# Designing a minibinder against a DUF3168 domain-containing protein

The target is a DUF3168 domain-containing protein from Sphingomonadaceae.

Target sequence: MSAHAVLTEAVEAVLGAHPGLGIAINGVFDAAPARAVRPFAVVEDPVLVDWSTKDMMGREGRLAVGLFEAGEDRARLRALADHAAAAVSGLPSELGEGWRIASLAFLRSRIFREGPGLCAAVVEFRVRMLQAN

Starting binder sequence: MNRYLALVQLLLAIAEANLDLAEEAAEEGDEEAALDFIYAFYFYLYQFVKNVNVAYAVGNPEDREEVERLDDEADELDERVEALQ

Modelled complex:
Amino acid sequence: MSAHAVLTEAVEAVLGAHPGLGIAINGVFDAAPARAVRPFAVVEDPVLVDWSTKDMMGREGRLAVGLFEAGEDRARLRALADHAAAAVSGLPSELGEGWRIASLAFLRSRIFREGPGLCAAVVEFRVRMLQAN
Amino acid sequence: MNRYLALVQLLLAIAEANLDLAEEAAEEGDEEAALDFIYAFYFYLYQFVKNVNVAYAVGNPEDREEVERLDDEADELDERVEALQ
């Protein structure tokens, strides 16, 4: 399984298992569904580029999680974003298929107004991964 | 010259242009126009966020420094739009 697939599956799992998120959102998706009921989370498709050592395959990139809320309750959306950041920060070091997190750094969280009664937050991280045999 | 960097520079510039218009509309008391420009600002800011990772990933060190500057600029624009709300 690719580094991309291993990473996105692990992120979806920790988001779905997080106590503050699992009860509060209606699903975790890999693309914004046309008809999903808000709130929900989307794991943005990461772009991973080569970060290999001489001995190990490596990948690096940015990981983003979107939180999509109905209404304009900024405090609730901020709480969802904080929970998502906490969930991602708690990713296990070992992701599967020999892939492990070499570094994971929180970059930022932003809130976006999409239109009347619709808002979103995006939480971003820098990730670096290495693969053991 | 990283073409993905050129794209995200443009997206952020368009976002800022809409924020400028939102600020002008708010000064004139045109709340409906200001809100329309605020929504447009957020649309282009979100497009910037979605594309900036590629610009960083394929960029040389100089391009990556520019991406970091653009991230800081985006944070400053976010502060400006919050002041309107």
């Amino acid at each position: 399984m690719s580094a991309h697939a291993v990473l996105t599956e692990a992120v979806e799992a920790v988001l779905g298992a997080h106590p503050g998120l699992g009860i509060a959102i209606n699903g975790v998706f890999d693309a914004a569904p046309a008809r999903a009921v808000r709130p929900f989370a989307v794991v943005e498709d990461p772009v991973l580029v080569d970060w290999s050592t001489k001995d190990m395959m490596g990948r690096e990139g940015r990981l983003a999680v979107g939180l999509f809320e109905a209404g304009e309750d900024r405090a609730r959306l901020r709480a969802l974003a904080d929970h998502a950041a906490a969930a991602v920060s708690g990713l296990p070091s070992e992701l599967g298929e020999g892939w492990r997190i070499a570094s994971l750094a929180f970059l930022r969280s932003r809130i976006f107004r999409e239109g009347p009664g619709l808002c979103a937050a995006v939480v971003e991280f820098r990730v670096r991964m290495l693969q053991a045999n | 010259m990283n073409r993905y960097l050129a794209l995200v520079q443009l997206l952020l510039a368009i976002a800022e242009a809409n924020l400028d218009l939102a600020e002008e509309a708010a000064e004139e008391g045109d709340e409906e126009a200001a809100l329309d420009f605020i929504y447009a600002f957020y649309f282009y800011l979100y497009q910037f966020v979605k594309n900036v990772n590629v610009a960083y990933a394929v960029g040389n060190p100089e391009d990556r420094e520019e991406v970091e500057r653009l991230d800081d600029e985006a944070d400053e624009l976010d502060e400006r739009v919050e002041a309107l709300q």

Every structure here is a prediction, and every binding outcome is computed from those structures rather than measured.

1. Changing the binder's tyrosine 42 to threonine, in helix 2, is predicted to weaken binding greatly relative to the starting design, which remains the reference (the best design so far). Tyr42 lies against Phe112 and Arg113 on a target strand. Threonine still touches both and adds a hydrogen bond to the Arg113 backbone, while binder Val49 loses contact with target Phe112. A small polar side chain probably cannot replace the broad surface of an aromatic ring.

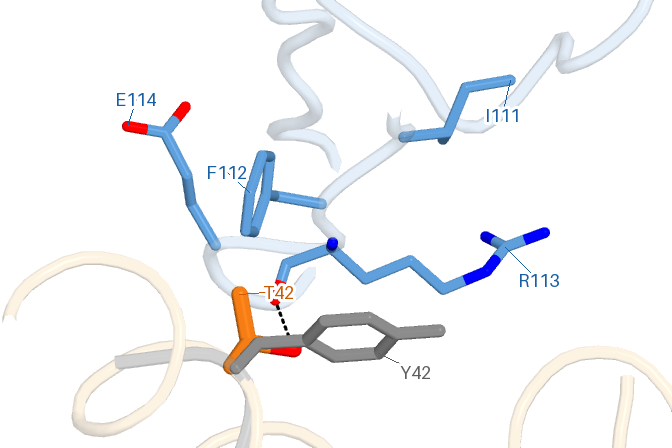
Tyrosine 42 to threonine, with the old side chain in gray, the new one in orange and target residues, including Phe112 and Arg113, in blue. Each close-up shows one of several predicted models, with close polar atoms joined by dashes; the text goes by what most predictions agree on, which may be fewer bonds.

2. With aspartate 75 to tryptophan, in the binder's helix 3, predicted affinity falls. Asp75 forms salt bridges with target Arg108 and Arg110, whereas tryptophan only grazes Arg110. Hydrogen bonds from binder Tyr56 to target Arg126 and from binder Asp71 to target Arg110 also disappear. This positively charged patch seems better served by a compact acid than by a large neutral ring, and Asp75 stays.

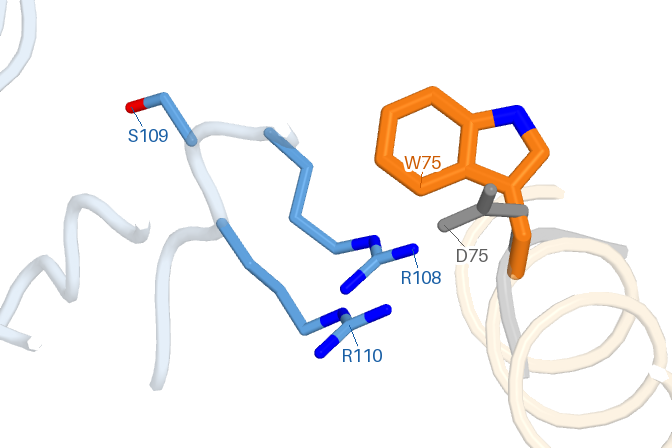
Aspartate 75 to tryptophan, beside target Arg108 and Arg110.

3. Tyrosine 39 to threonine, in helix 2, is disfavored by the calculation. The tyrosine rests on target Arg113, Gly115 and Pro116, where a strand gives way to a loop. Threonine makes only glancing contact with Arg113, Glu114 and Gly115, which suggests that it is too short to cover this surface. The reference keeps Tyr39.

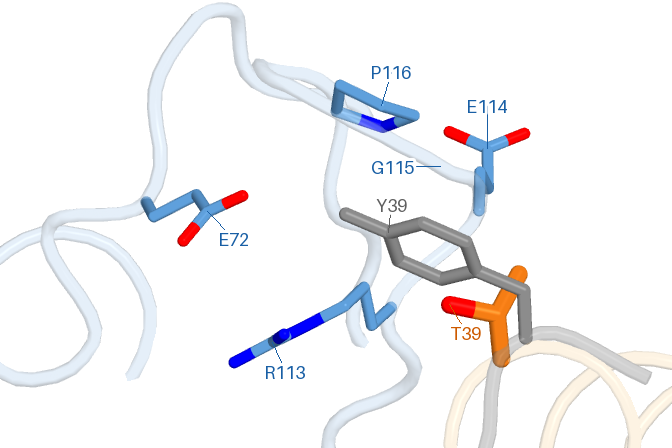
Tyrosine 39 to threonine, with target Glu72 and the stretch from Arg113 to Pro116.

4. This mutant combines tyrosine 56 to aspartate in helix 2 with aspartate 71 to tryptophan in helix 3, and is predicted to destabilize the complex. Asp56 trades the tyrosine's packing and hydrogen bond with target Arg126 for salt bridges to target Arg62 and Arg126. Trp71 lies against target Arg108, Arg110 and Glu124 but gives up the aspartate's salt bridges to Arg62 and Arg108. Removing an acid from among these arginines is a plausible cost, although the effects of the substitutions cannot be separated. Neither is kept.

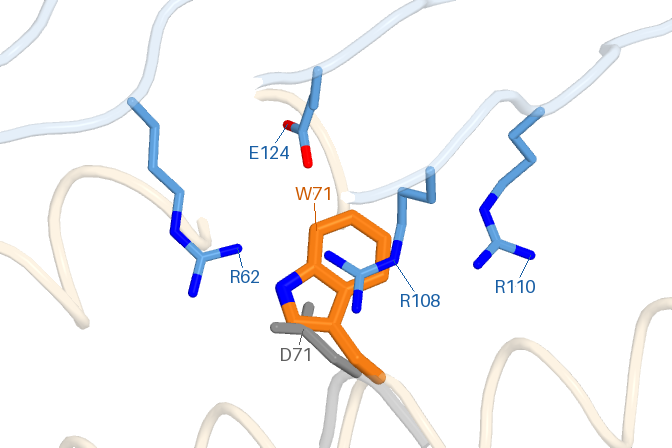
Aspartate 71 to tryptophan, among target Arg62, Arg108, Arg110 and Glu124.

5. Pairing tyrosine 46 to valine with tyrosine 56 to glutamate, both in helix 2, leaves computed binding about the same. Val46 still touches target Phe112 but lacks the tyrosine's contact with target Val122 and its hydrogen bond to target Glu44. Glu56 replaces a ring on target Arg126 with salt bridges to that residue and target Arg62. A loss at one site may offset a gain at the other, or both may matter little. The reference is unchanged.

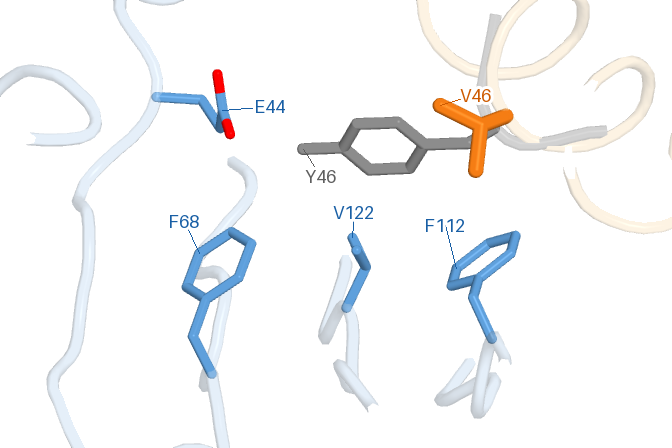
Tyrosine 46 to valine, with target Glu44, Phe68, Phe112 and Val122.

6. Glutamate 82 to asparagine, late in helix 3, makes little difference to predicted affinity. A salt bridge to Arg74, on a target helix, becomes a hydrogen bond to the same residue. A neutral polar partner appears to be enough here, perhaps because surrounding water reduces the value of the charge pair. With no clear gain, Glu82 stays.

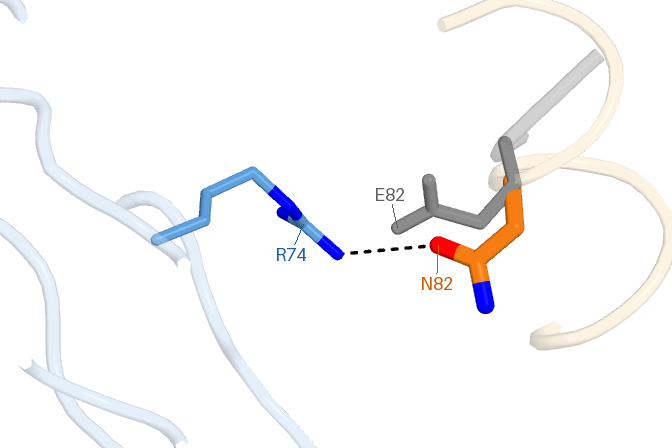
Glutamate 82 to asparagine, next to target Arg74.

7. Tyrosine 56 to tryptophan, in helix 2, is predicted to strengthen binding. The tyrosine engages only target Arg126, through packing and a hydrogen bond. Tryptophan gives up that bond but spreads across target Glu60, Gly61 and Arg62 as well as Arg126. Glycine has no side chain, so it probably leaves a shallow space that the larger ring can cover, with the long arginines alongside. This mutant becomes the reference.

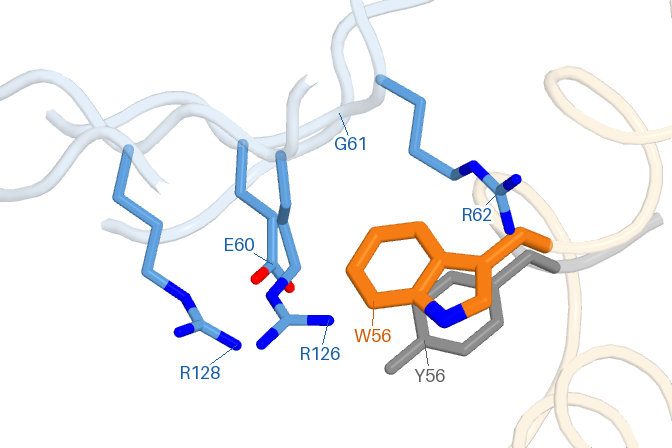
Tyrosine 56 to tryptophan, with target Glu60, Gly61, Arg62 and Arg126.

8. Computed binding goes down with arginine 64 to asparagine, in helix 3. Binder Arg64 forms a salt bridge with target Glu60, while the shorter, neutral asparagine finds no lasting partner. Binder Trp56 also exchanges its contact with target Arg62 for one with target Val49, which binder Ala57 no longer touches. Both the missing charge pair and this rearrangement may contribute, and Arg64 is retained.

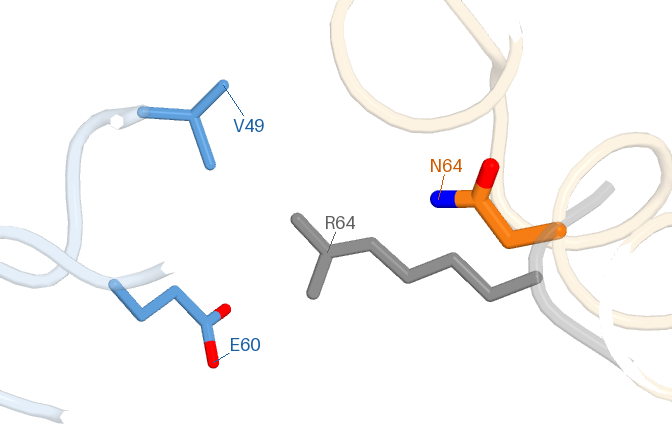
Arginine 64 to asparagine, near target Val49 and Glu60.

9. This mutant combines lysine 50 to methionine with valine 54 to alanine, both in helix 2, and is predicted to stabilize the complex. Lys50 has no consistent contact with the target, but methionine settles against target Glu44 and Val122. Ala54 keeps the valine's contact with target Val47, and binder Asn53 gains a hydrogen bond to target Glu124. Added nonpolar packing from methionine is an appealing explanation, but neither substitution is tested alone. Both join Trp56 in the new reference.

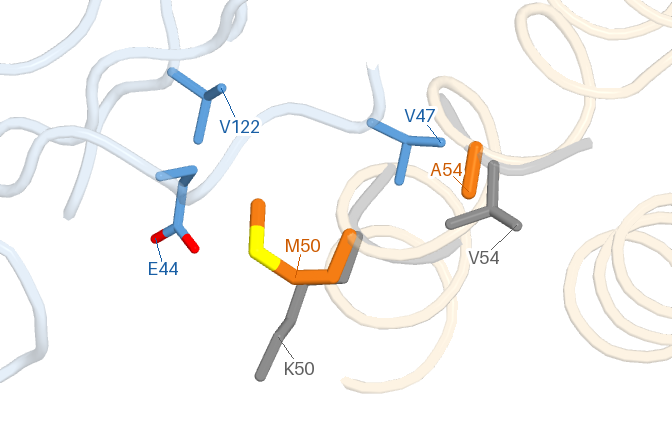
Lysine 50 to methionine and valine 54 to alanine, with target Glu44, Val47 and Val122.

10. With tyrosine 42 to glutamate, in helix 2, predicted affinity falls sharply. Glutamate still lies against target Phe112 and Arg113, but forms no salt bridge with the arginine. Farther along the helix, binder Asn53 loses its bond to target Glu124, and binder Ala54 leaves target Val47. As with threonine, touching the same neighbors does not seem to make up for the ring, and a charge beside Phe112 may add to the cost. Tyr42 stays.

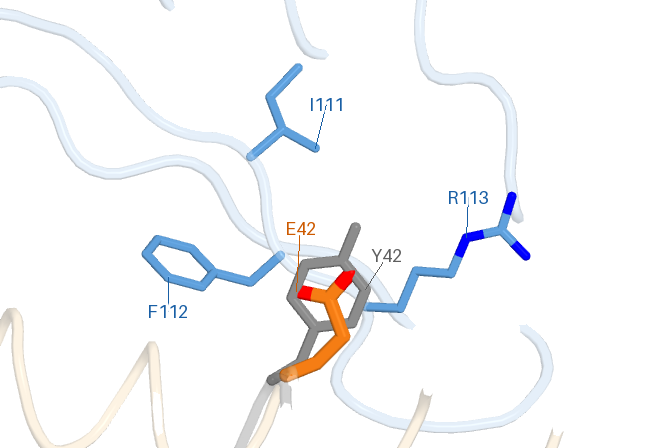
Tyrosine 42 to glutamate, beside target Ile111, Phe112 and Arg113.

11. The calculation is essentially indifferent to glutamate 62 to aspartate, in the binder's helix 3. Neither side chain makes a persistent contact with the target, so shortening it while keeping its charge would be expected to do little. A salt bridge appears between binder Asp78 and target Arg110 without a clear benefit, and the reference stands.

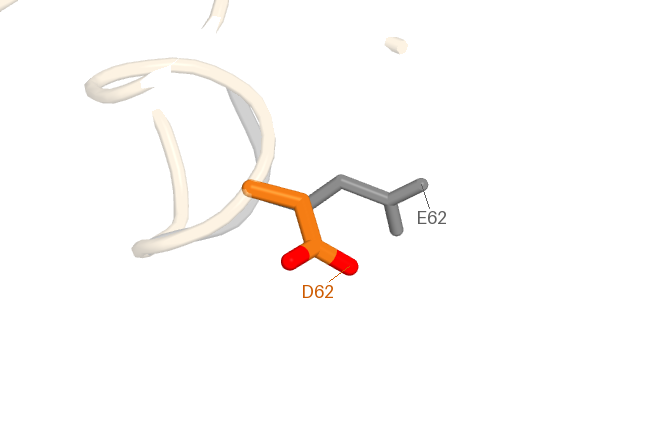
Glutamate 62 to aspartate on the binder, with no target residue near enough to be drawn.

12. Tryptophan 56 to tyrosine, which restores the starting residue in helix 2, is predicted to weaken binding greatly. Tryptophan covers target Gly61, Arg62 and Arg126, whereas tyrosine now only brushes the arginines. Binder Asn53 also loses its hydrogen bonds to target Arg62 and Glu124, and binder Ala54 loses target Val47. The larger ring may help seat this whole stretch of helix, and it remains in the reference.

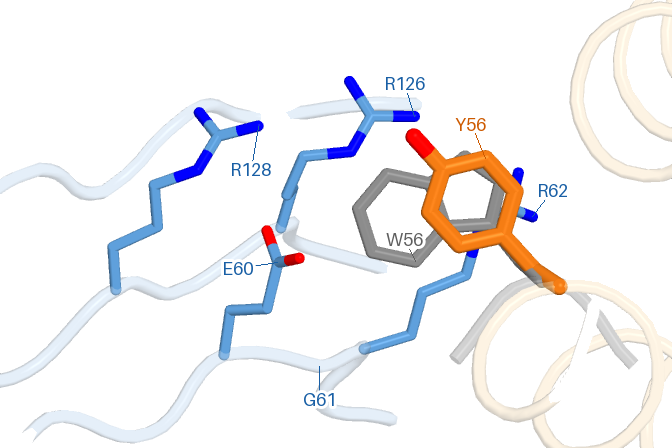
Tryptophan 56 to tyrosine, with target Gly61, Arg62, Arg126 and their neighbors.

13. Valine 58 to leucine, in helix 2, leaves predicted affinity roughly level. Valine skims Val47 and Val49 in a target loop, and the longer leucine makes fuller contact with Val47. However, binder Ala54 loses that same partner, and binder Asn53 loses its bond to target Glu124. The contacts seem to be redistributed with no net gain, and the substitution is not kept.

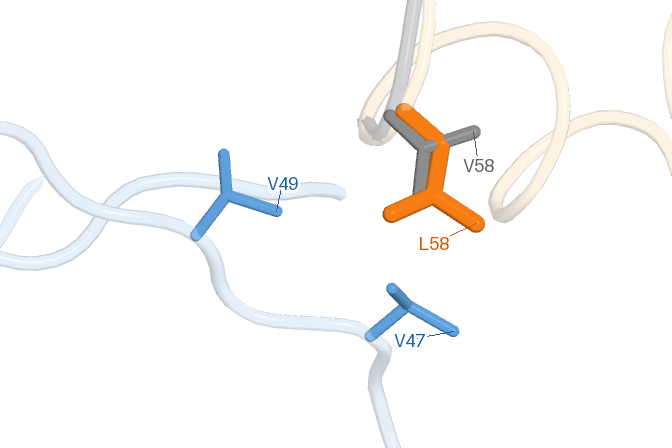
Valine 58 to leucine, near target Val47 and Val49.

14. Valine 52 to glutamine, in helix 2, is predicted to destabilize the complex. Valine scarcely reaches target Glu124, while glutamine forms hydrogen bonds with both Glu124 and target Arg62. Its binder neighbor Asn53 loses its own bonds to those residues, and binder Val49 loses contact with target Val122. Glutamine appears to take over partners that were already satisfied, at some cost in packing, so Val52 stays.

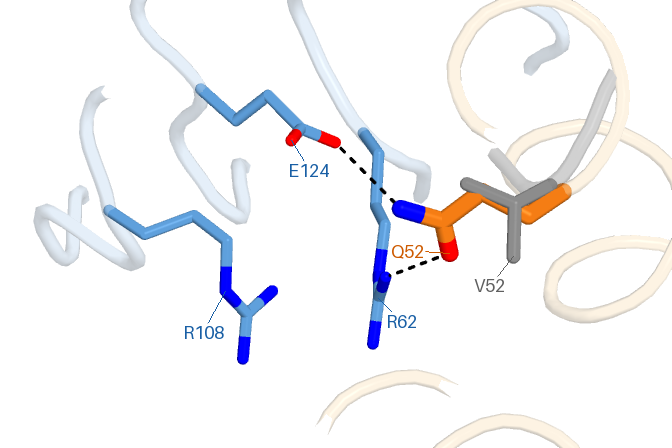
Valine 52 to glutamine, with target Arg62, Arg108 and Glu124.

15. Glutamine 85 to tyrosine, at the binder's C-terminal tip, is disfavored by the calculation. Glutamine makes a hydrogen bond to target Arg113, whereas tyrosine simply leans against it. Binder Ala54 also loses contact with target Val47. At a chain end that is probably exposed, the polar bond may be worth more than the surface of a ring. The reference keeps Gln85.

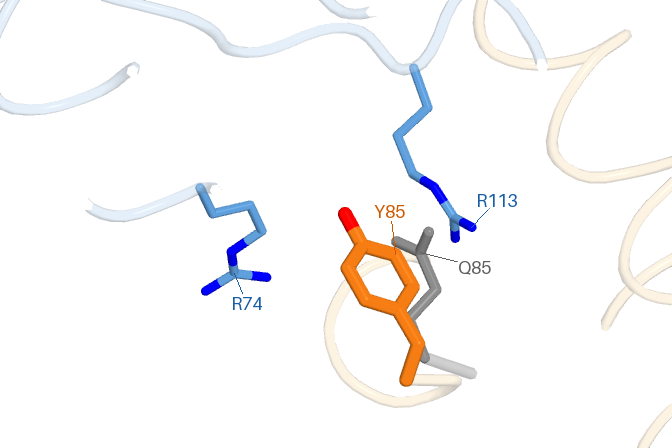
Glutamine 85 to tyrosine, with target Arg74 and Arg113.

16. When tyrosine 42 to glutamate is paired with tryptophan 56 to glutamine, both in helix 2, computed binding goes down steeply. In the reference, Tyr42 covers target Phe112 and Arg113, and Trp56 covers target Gly61, Arg62 and Arg126. The mutant cannot be placed reliably on the target, so there are no new contacts to interpret. The result fits the earlier losses on replacing either ring, though it does not isolate the effect of Gln56. Both substitutions are dropped.

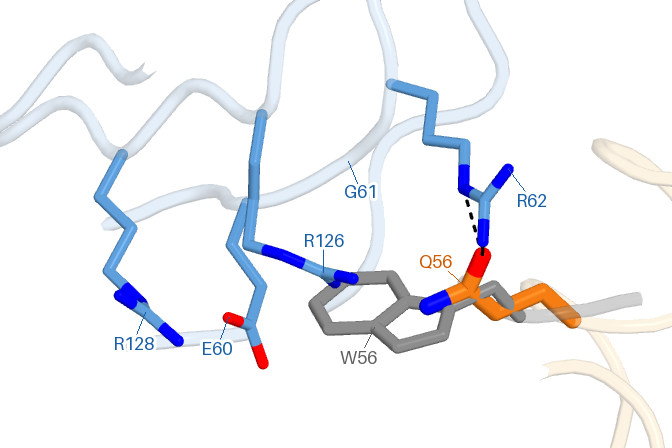
Tryptophan 56 to glutamine, with target Glu60, Gly61, Arg62 and Arg126.

17. With asparagine 53 to proline, in helix 2, predicted affinity rises. Proline stays against target Arg62 but gives up the asparagine's hydrogen bonds to Arg62 and Glu124. Around it, binder Val52 gains contact with target Arg62, binder Trp56 with target Glu60 and binder Ala57 with target Val49, while binder Ala54 leaves target Val47. Proline often disrupts a helix, but here its rigid ring may adjust the local shape so that its neighbors fit more closely. This mutant becomes the reference.

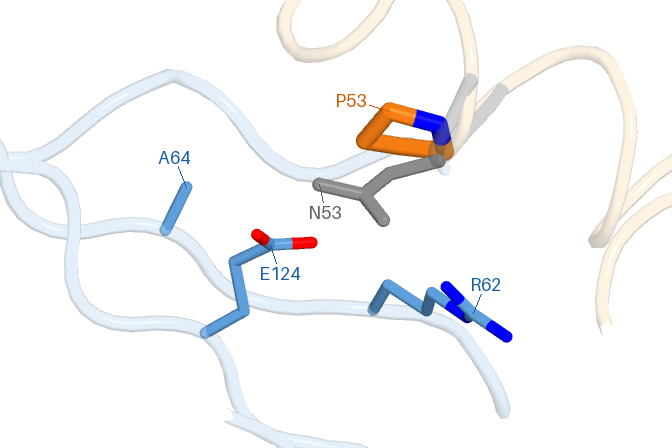
Asparagine 53 to proline, with target Arg62, Ala64 and Glu124.

18. Tyrosine 42 to leucine in helix 2, together with aspartate 71 to tryptophan in helix 3, is strongly disfavored by the calculation. The pair removes the ring that lies on target Phe112 and Arg113 and the acid that pairs with target Arg62 and Arg108. No trustworthy bound arrangement emerges, so the new contacts are unknown and the loss cannot be assigned to either substitution. Neither is kept.

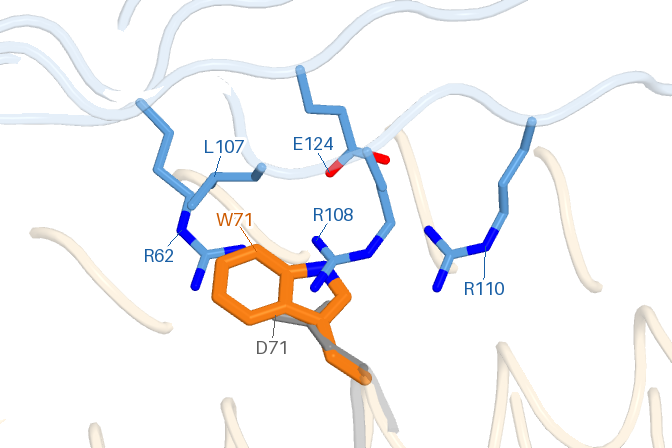
Aspartate 71 to tryptophan, with the mutant laid onto the reference's pose near target Arg62, Arg108, Arg110 and Glu124.

The best design overall is mutant 17, which carries lysine 50 to methionine, asparagine 53 to proline, valine 54 to alanine and tyrosine 56 to tryptophan. Its predicted binding is far stronger than that of the starting design, and its interface is modelled with confidence.

Final binder sequence: MNRYLALVQLLLAIAEANLDLAEEAAEEGDEEAALDFIYAFYFYLYQFVMNVPAAWAVGNPEDREEVERLDDEADELDERVEALQ

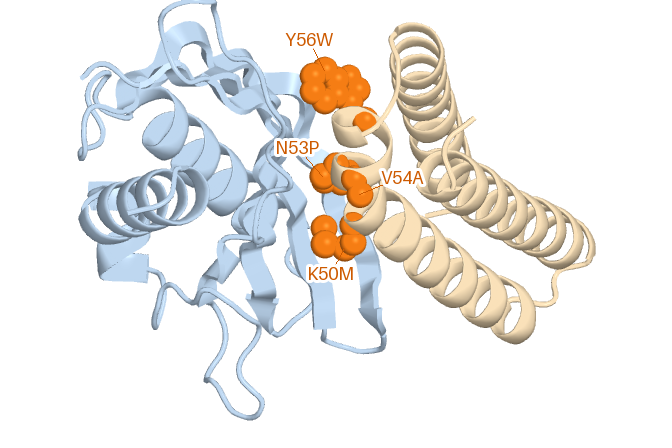
The final complex, with the target in pale blue, the binder in pale orange and the side chains that differ from the start as orange spheres.

Against this target, the predictions favor a binder that lays aromatic and nonpolar side chains from helix 2 across the target's strands. The clearest preferences are for Tyr42, on target Phe112 and Arg113, and Trp56, over target Gly61 and the nearby arginines. Binder Tyr39 extends the covered surface to target Pro116. Between these rings, the calculation favors proline at position 53, and Met50 with Ala54 as a pair.

On helix 3, the predictions favor complementary charges: Asp75 facing target Arg108 and Arg110, and Arg64 facing target Glu60. Binder Asp71 probably belongs with them, although it is only ever replaced alongside another residue. There is more freedom at binder positions 58, 62 and 82, where the modest substitutions tried leave computed binding about the same.

The predictions argue against small or polar replacements for the rings at positions 39 and 42, a return to tyrosine at 56, bulky neutral residues in place of the acids facing target Arg108 and Arg110, and a ring in place of Gln85. They also caution against judging a substitution by its hydrogen bonds alone: Thr42 and Gln52 each form new ones and are disfavored, while Pro53 gives them up and is favored.